Side-chain swaps in a minibinder against a Paracoccus SET domain methyltransferase

The starting design was a 69-residue minibinder modelled against a SET domain-containing protein-lysine N-methyltransferase from Paracoccus.

Target: MLIIPYYIAQSNIHGMGVFSAVDLRRGDLVWRYNSERDLIITLEDFKSLTSQRKNDVINHAQWYPEQKHFVLGCDGDYFMNHANDATLSDHGDIMTAARNLKKGTELTCDYRVIQVLGFQPSRDAETVSKEYIS

Starting binder: MYLSLDEIKKIFGAIPFNIFRALVLIKTGKKPEDIDKTLISLEKVKELYKEFVDEGYSEEEVLEKVEKQ

Predicted complex (target, then binder):
Amino acid sequence: MLIIPYYIAQSNIHGMGVFSAVDLRRGDLVWRYNSERDLIITLEDFKSLTSQRKNDVINHAQWYPEQKHFVLGCDGDYFMNHANDATLSDHGDIMTAARNLKKGTELTCDYRVIQVLGFQPSRDAETVSKEYIS
Amino acid sequence: MYLSLDEIKKIFGAIPFNIFRALVLIKTGKKPEDIDKTLISLEKVKELYKEFVDEGYSEEEVLEKVEKQ
């Protein structure tokens, strides 16, 4: 759940995005998990979803490997875009401003860190050892 | 026989592939940045597809698609 004033507008990154309506200092609390409003989707719940709904969860929810569930946000955080140099730092149940941010800055997170499982990052052309799953 | 994620995507199409890839991440505990160089056995592809797919493809239809590769 976003705990600062924000607005939704067209993004230069992708589609709609989340924007700060206030100045932020590095380390300011911006987002927190809200157990009363955020949706927990267990693996059992996920298995019962249609493929379309599974796909929506995979593209927008955070995967928590230790709890073995998804958390899907209840507010404008659903629209938060990915950036490699994200404006928010993830700390699990909270996100903070990664640096000083002016009013009107797009709020972004690193989908690789928060584990949005549908995210497919660009691959380097480097040769690496392959892994095998049997 | 082992398959890359790109080969599996061609077999399943976009949405079933996205679900399949998420299952691999869930089962292995790997992060999204680490998975795209993984090779997966045909038997494991069939197992994971059977576990989560609800698109109306039968197990036999999945096998036929895999065998055409």

The binder's second helix lay across the target, with Ile15 and Ile19 against target Ser51 and its neighbours, and Ala22, Leu25 and Ile26 gathered around target Leu117. Binder Arg21 hydrogen-bonded to the backbone of target Leu117 and Phe119. A short binder strand paired with the target's C-terminal strand, while the third helix reached target Phe46 and Lys47. Every structure and binding outcome here was computed, and none was measured. Each mutant was built on and compared with the best design so far, the reference.

1. R21Y+K31Y+D36E was far less likely to bind, by the model. The swaps replaced binder Arg21 with its backbone hydrogen bonds, Lys31, which had no lasting partner, and Asp36, which had rested on target Arg123. The mutant could not be placed reliably, so no single swap could be blamed.

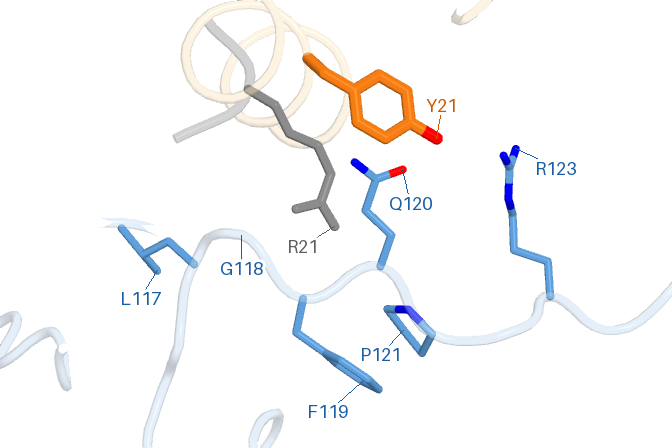
R21Y overlaid on the reference pose near target Leu117, Phe119 and Gln120, with the old side chain gray, the new one orange and target residues blue. Throughout, dashed lines are the polar contacts of just the one model drawn; the description keeps to bonds found in a majority of the models.

2. With E51G+F52W+E55K, computed binding went down steeply. Binder Glu51 had formed a salt bridge with target Lys47, and Phe52 had lain against target Phe46 and Lys47. No dependable pose emerged. Trading two acids for a helix-weakening glycine and a lysine may have been costly beside this lysine-bearing target helix.

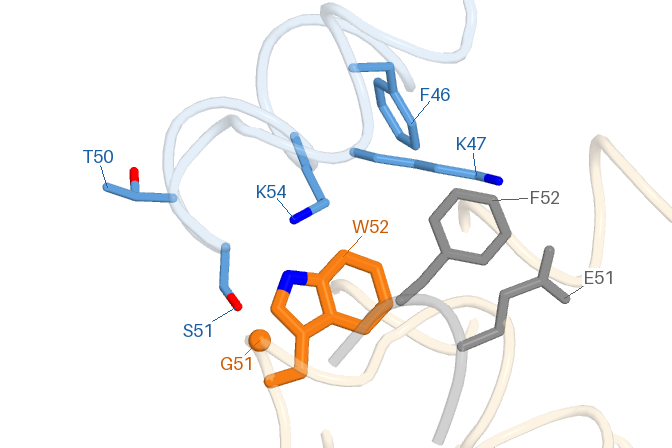
F52W and E51G overlaid on the reference pose near target Phe46, Lys47 and Lys54.

3. Y57F+S58L was predicted to improve binding greatly and became the reference. Binder Tyr57 had made no persistent contact, whereas Phe57 settled against target Phe46 and Lys47, and binder Phe52 let go of target Lys47 and Lys54. Without its hydroxyl, the ring may have better suited an aromatic neighbour and a lysine's hydrocarbon stem. Leu58, like the serine before it, stayed clear of the target, though an indirect contribution remained possible.

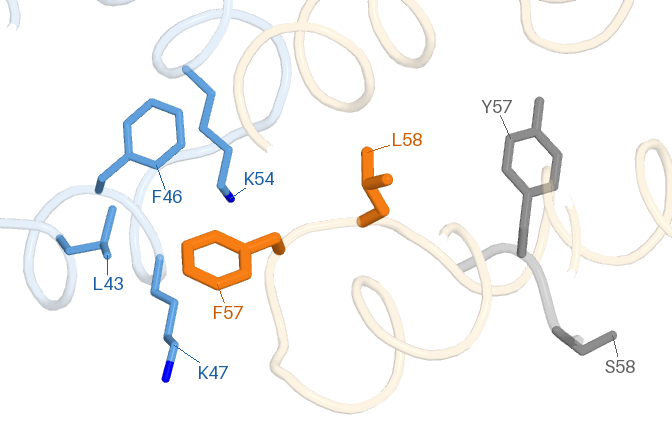
Y57F and S58L near target Phe46 and Lys47, with the earlier binder overlaid on the mutant's pose.

4. R21N+P32K+F57L ranked worse. Binder Asn21 only grazed target Leu117 and Gln120, and Lys32 took over the arginine's hydrogen bonds to the target backbone. Leu57 kept the phenylalanine's partners, target Phe46 and Lys47. With so much preserved, the contacts did not readily explain the decline.

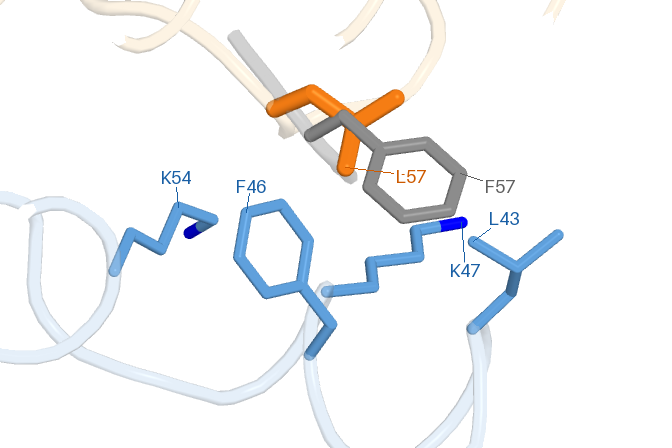
F57L beside target Leu43, Phe46, Lys47 and Lys54.

5. D6Q+F57E left computed binding about level, and the reference was kept. Binder Gln6 gave up the aspartate's salt bridge to target Arg123. Glu57 left target Phe46 but stayed against Lys47 and formed a salt bridge with Lys54. Charge pairing could apparently stand in for aromatic packing here.

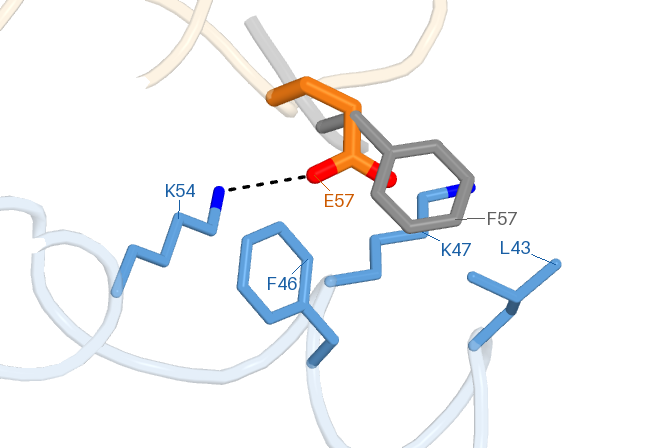
F57E beside target Phe46, Lys47 and Lys54.

6. I19S+P32I+E33Q was predicted to impair binding severely. Binder Ile19 had packed against target Ser51, Lys54 and Ile58, a surface the small, polar serine scarcely reached. The swaps at 32 and 33 removed only glancing contacts. The pose shifted and binder Arg21 lost its hydrogen bonds to the target backbone, perhaps because the helix had lost a nonpolar support.

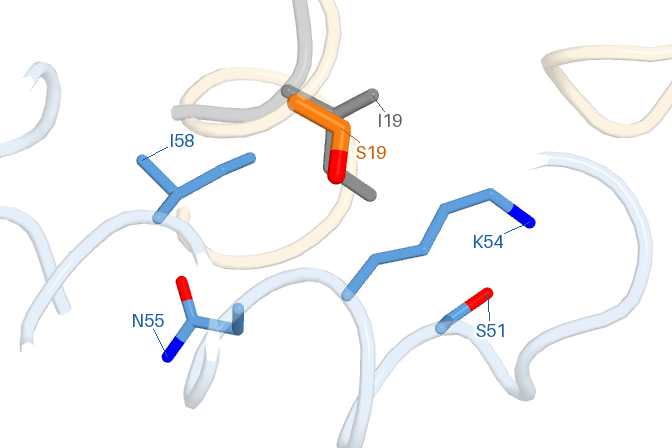
I19S facing target Ser51, Lys54, Asn55 and Ile58.

7. For R21D+D36E, computed binding went down. Binder Asp21 had no stable contact, while position 36 remained at the fringe near target Pro121. Aspartate is short and cannot donate side-chain hydrogen bonds as arginine does, so losing the link to the backbone of target Leu117 and Phe119 was the likelier cause.

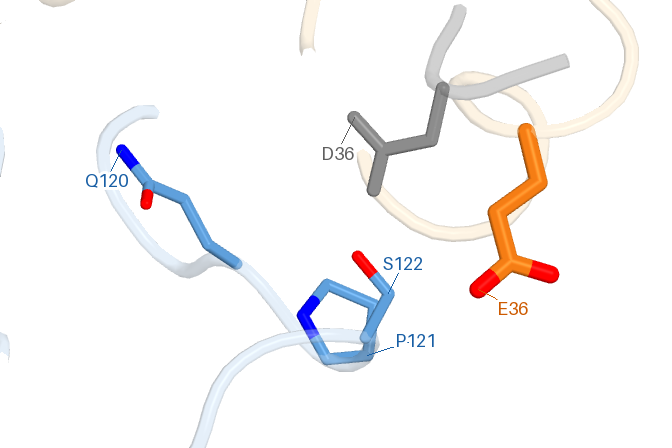
D36E near target Gln120, Pro121 and Ser122.

8. G56A+E59M ranked far worse. Binder Gly56 had only brushed target Lys47 and Lys54, and Glu59 target Ser51, yet the mutant had no reliable pose. Such faint contacts explained little. The loop may have needed a backbone shape that glycine adopts most easily.

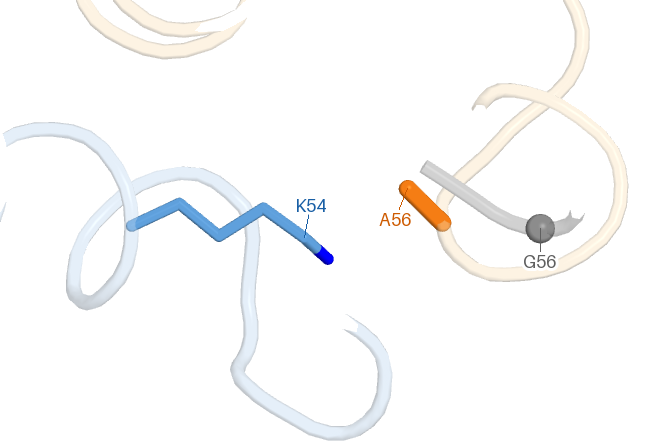
G56A overlaid on the reference pose near target Lys54.

9. L25W+P32V+F57D was less likely to bind, by the model. Binder Trp25 lay on target Leu117 as the leucine had, and Val32 made no lasting contact. Asp57 gave up the packing on target Phe46 and Lys47, hydrogen-bonding to Lys54 through the backbone without the salt bridge glutamate had made. The binder also shifted, and either the bulky ring or the short acid could have been responsible.

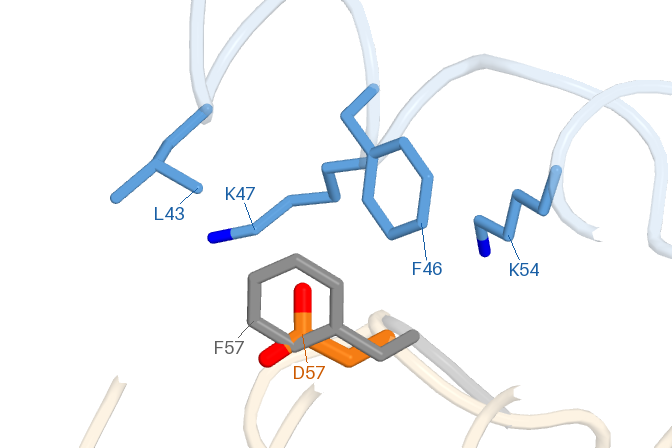
F57D beside target Phe46, Lys47 and Lys54.

10. I15L+R21Y+K31Y ranked better and was carried forward as the reference. Binder Leu15 added target Gln52 to the isoleucine's partners. Tyr21 kept a hydrogen bond to the backbone of target Phe119 and packed against Phe119 and Gln120. Where Lys31 had been idle, Tyr31 nestled among target Arg112, Gln115, Leu117 and Phe119 and hydrogen-bonded to the Val116 backbone. Tyrosine seemed suited to a loop offering both nonpolar surface and exposed backbone. The same tyrosines had fared badly in mutant 1, so the accompanying swaps or the background evidently mattered.

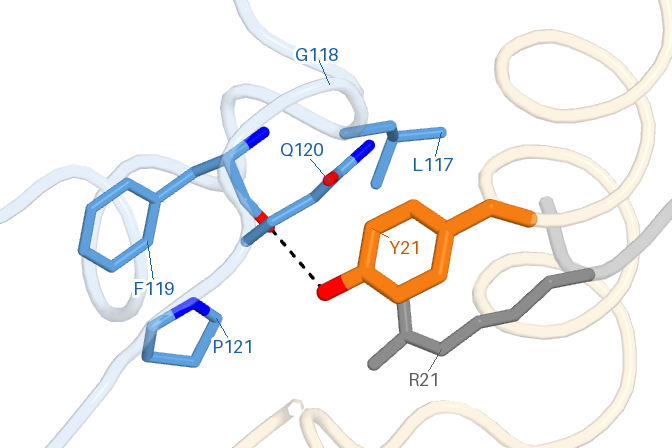
R21Y beside target Leu117, Phe119, Gln120 and Pro121.

11. Y21F+G56E sent computed binding far down. Binder Phe21 lacked the hydroxyl for bonding to the backbone of target Phe119, and Glu56 replaced a loop glycine that had just skimmed target Lys47. No trustworthy pose was found. Either swap could have sufficed, though Gly56 had now twice been replaced in mutants with this result.

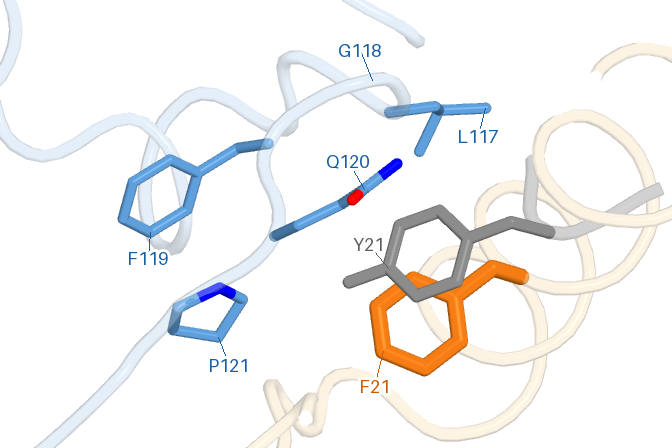
Y21F overlaid on the reference pose near target Leu117, Phe119 and Gln120.

12. T38W+I40M+S41L was much less likely to bind, by the model. Binder Ile40 had packed on target Ile133, and Ser41 had paired with its backbone. The mutant docked differently, with Trp38 against target Leu39 and Cys74, Met40 barely reaching target Arg53, and Leu41 free. These larger side chains may not have fitted the original strand pairing.

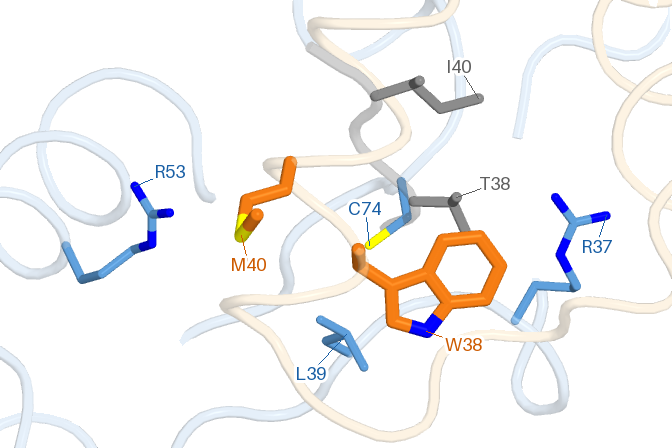
T38W and I40M with target Leu39, Arg53 and Cys74, the earlier binder overlaid on the mutant's pose.

13. Y2M+I19H+I40L ranked far below the reference. Binder Met2 lost the tyrosine's hold on target Tyr132 and Ser134, and Leu40 lost target Ile133. His19 still lay against target Ser51 and Lys54 and added a hydrogen bond, but the pose moved and binder Tyr21 left target Phe119. A looser grip on the target's terminal strand was a plausible cause.

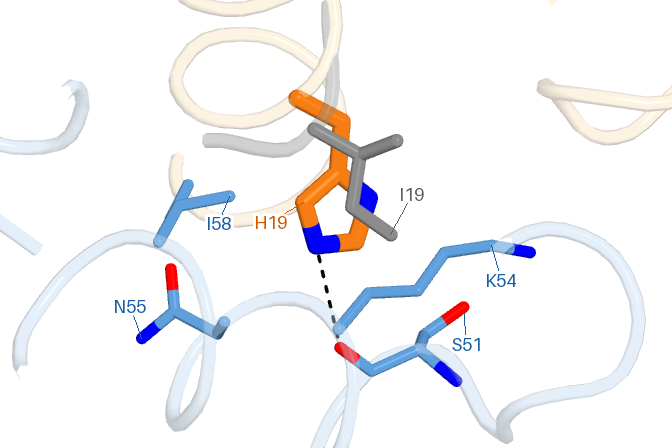
I19H facing target Ser51, Lys54, Asn55 and Ile58.

14. I19Y+Y21L+L39V was predicted to impair binding heavily. It put a bulky ring where binder Ile19 had met target Ser51 and Lys54, removed the Tyr21 hydroxyl, and shortened Leu39, which had rested on target Tyr132. With no credible pose, the effects at these sites could not be separated.

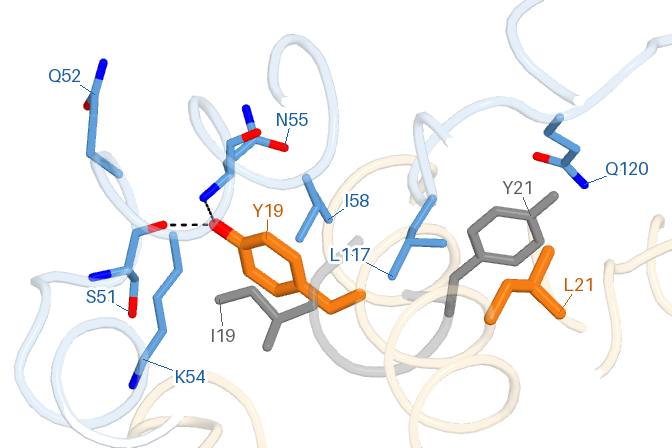
I19Y and Y21L with target Ser51, Lys54, Leu117 and Gln120.

15. With Y21H+Y31H+P32S, computed binding dropped sharply. Binder His21 and His31 made only faint contact with the target loop, losing the tyrosines' packing and their hydrogen bonds to the backbone of target Phe119 and Val116. Ser32 was as peripheral as the proline. Histidine is aromatic and polar too, but probably lacked the reach.

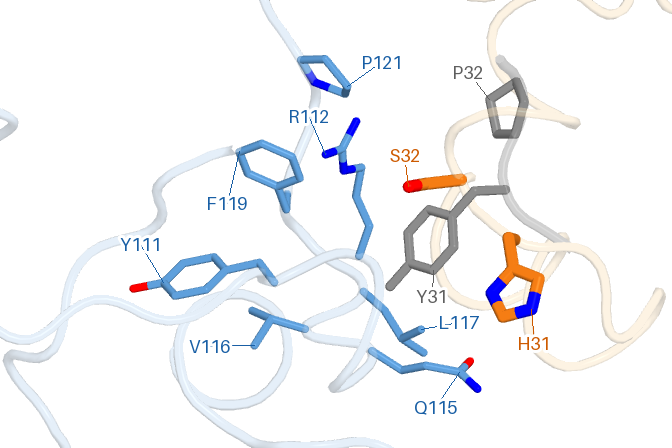
Y31H and P32S near target Arg112, Gln115, Val116, Leu117 and Phe119.

16. I26F+E55D ranked far worse. Binder Ile26 had sat against target Trp63 and Leu117, whereas Phe26 touched Trp63 and Leu43. Asp55 retained the glutamate's backbone hydrogen bond to target Lys47. The pose shifted, separating binder Tyr2 from target Tyr132 and binder Tyr21 from target Phe119, which suggested that the larger ring had levered the helix aside.

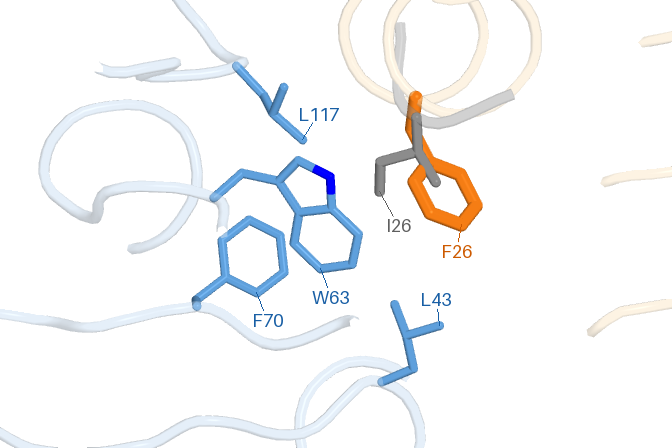
I26F among target Leu43, Trp63, Phe70 and Leu117.

The best design overall was mutant 10, which carried I15L+R21Y+K31Y+Y57F+S58L relative to the start. It ranked far better than the starting design and had a confidently predicted interface.

Final binder: MYLSLDEIKKIFGALPFNIFYALVLIKTGKYPEDIDKTLISLEKVKELYKEFVDEGFLEEEVLEKVEKQ

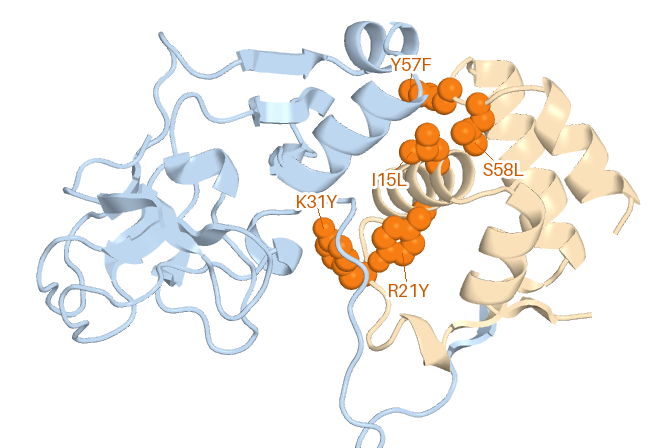
The final complex, with the target pale blue, the binder pale orange and side chains that differ from the start as orange spheres.

Although the swaps were never tested singly, the predictions favored a binder that held this target along its helices, its Gln115 to Pro121 loop and its terminal strand. On the binder's second helix, that meant aliphatic side chains: Leu15 and Ile19 against target Ser51, and Ala22, Leu25 and Ile26 around target Leu117. The target loop favored long side chains able to pack and donate hydrogen bonds, as binder Tyr21 and Tyr31 did once Phe57 and Leu58 were present. The terminal strand called for backbone pairing through binder Leu39 and Ser41, supported by Tyr2 and Ile40. At binder position 57, phenylalanine suited target Phe46 and Lys47, and a glutamate reaching target Lys54 appeared tolerable. The predictions argued against shorter side chains or loss of the donor at binder positions 21 and 31, polar or aromatic replacements for Ile19, rings at 25 or 26, a bulkier pairing strand, and replacing Gly56.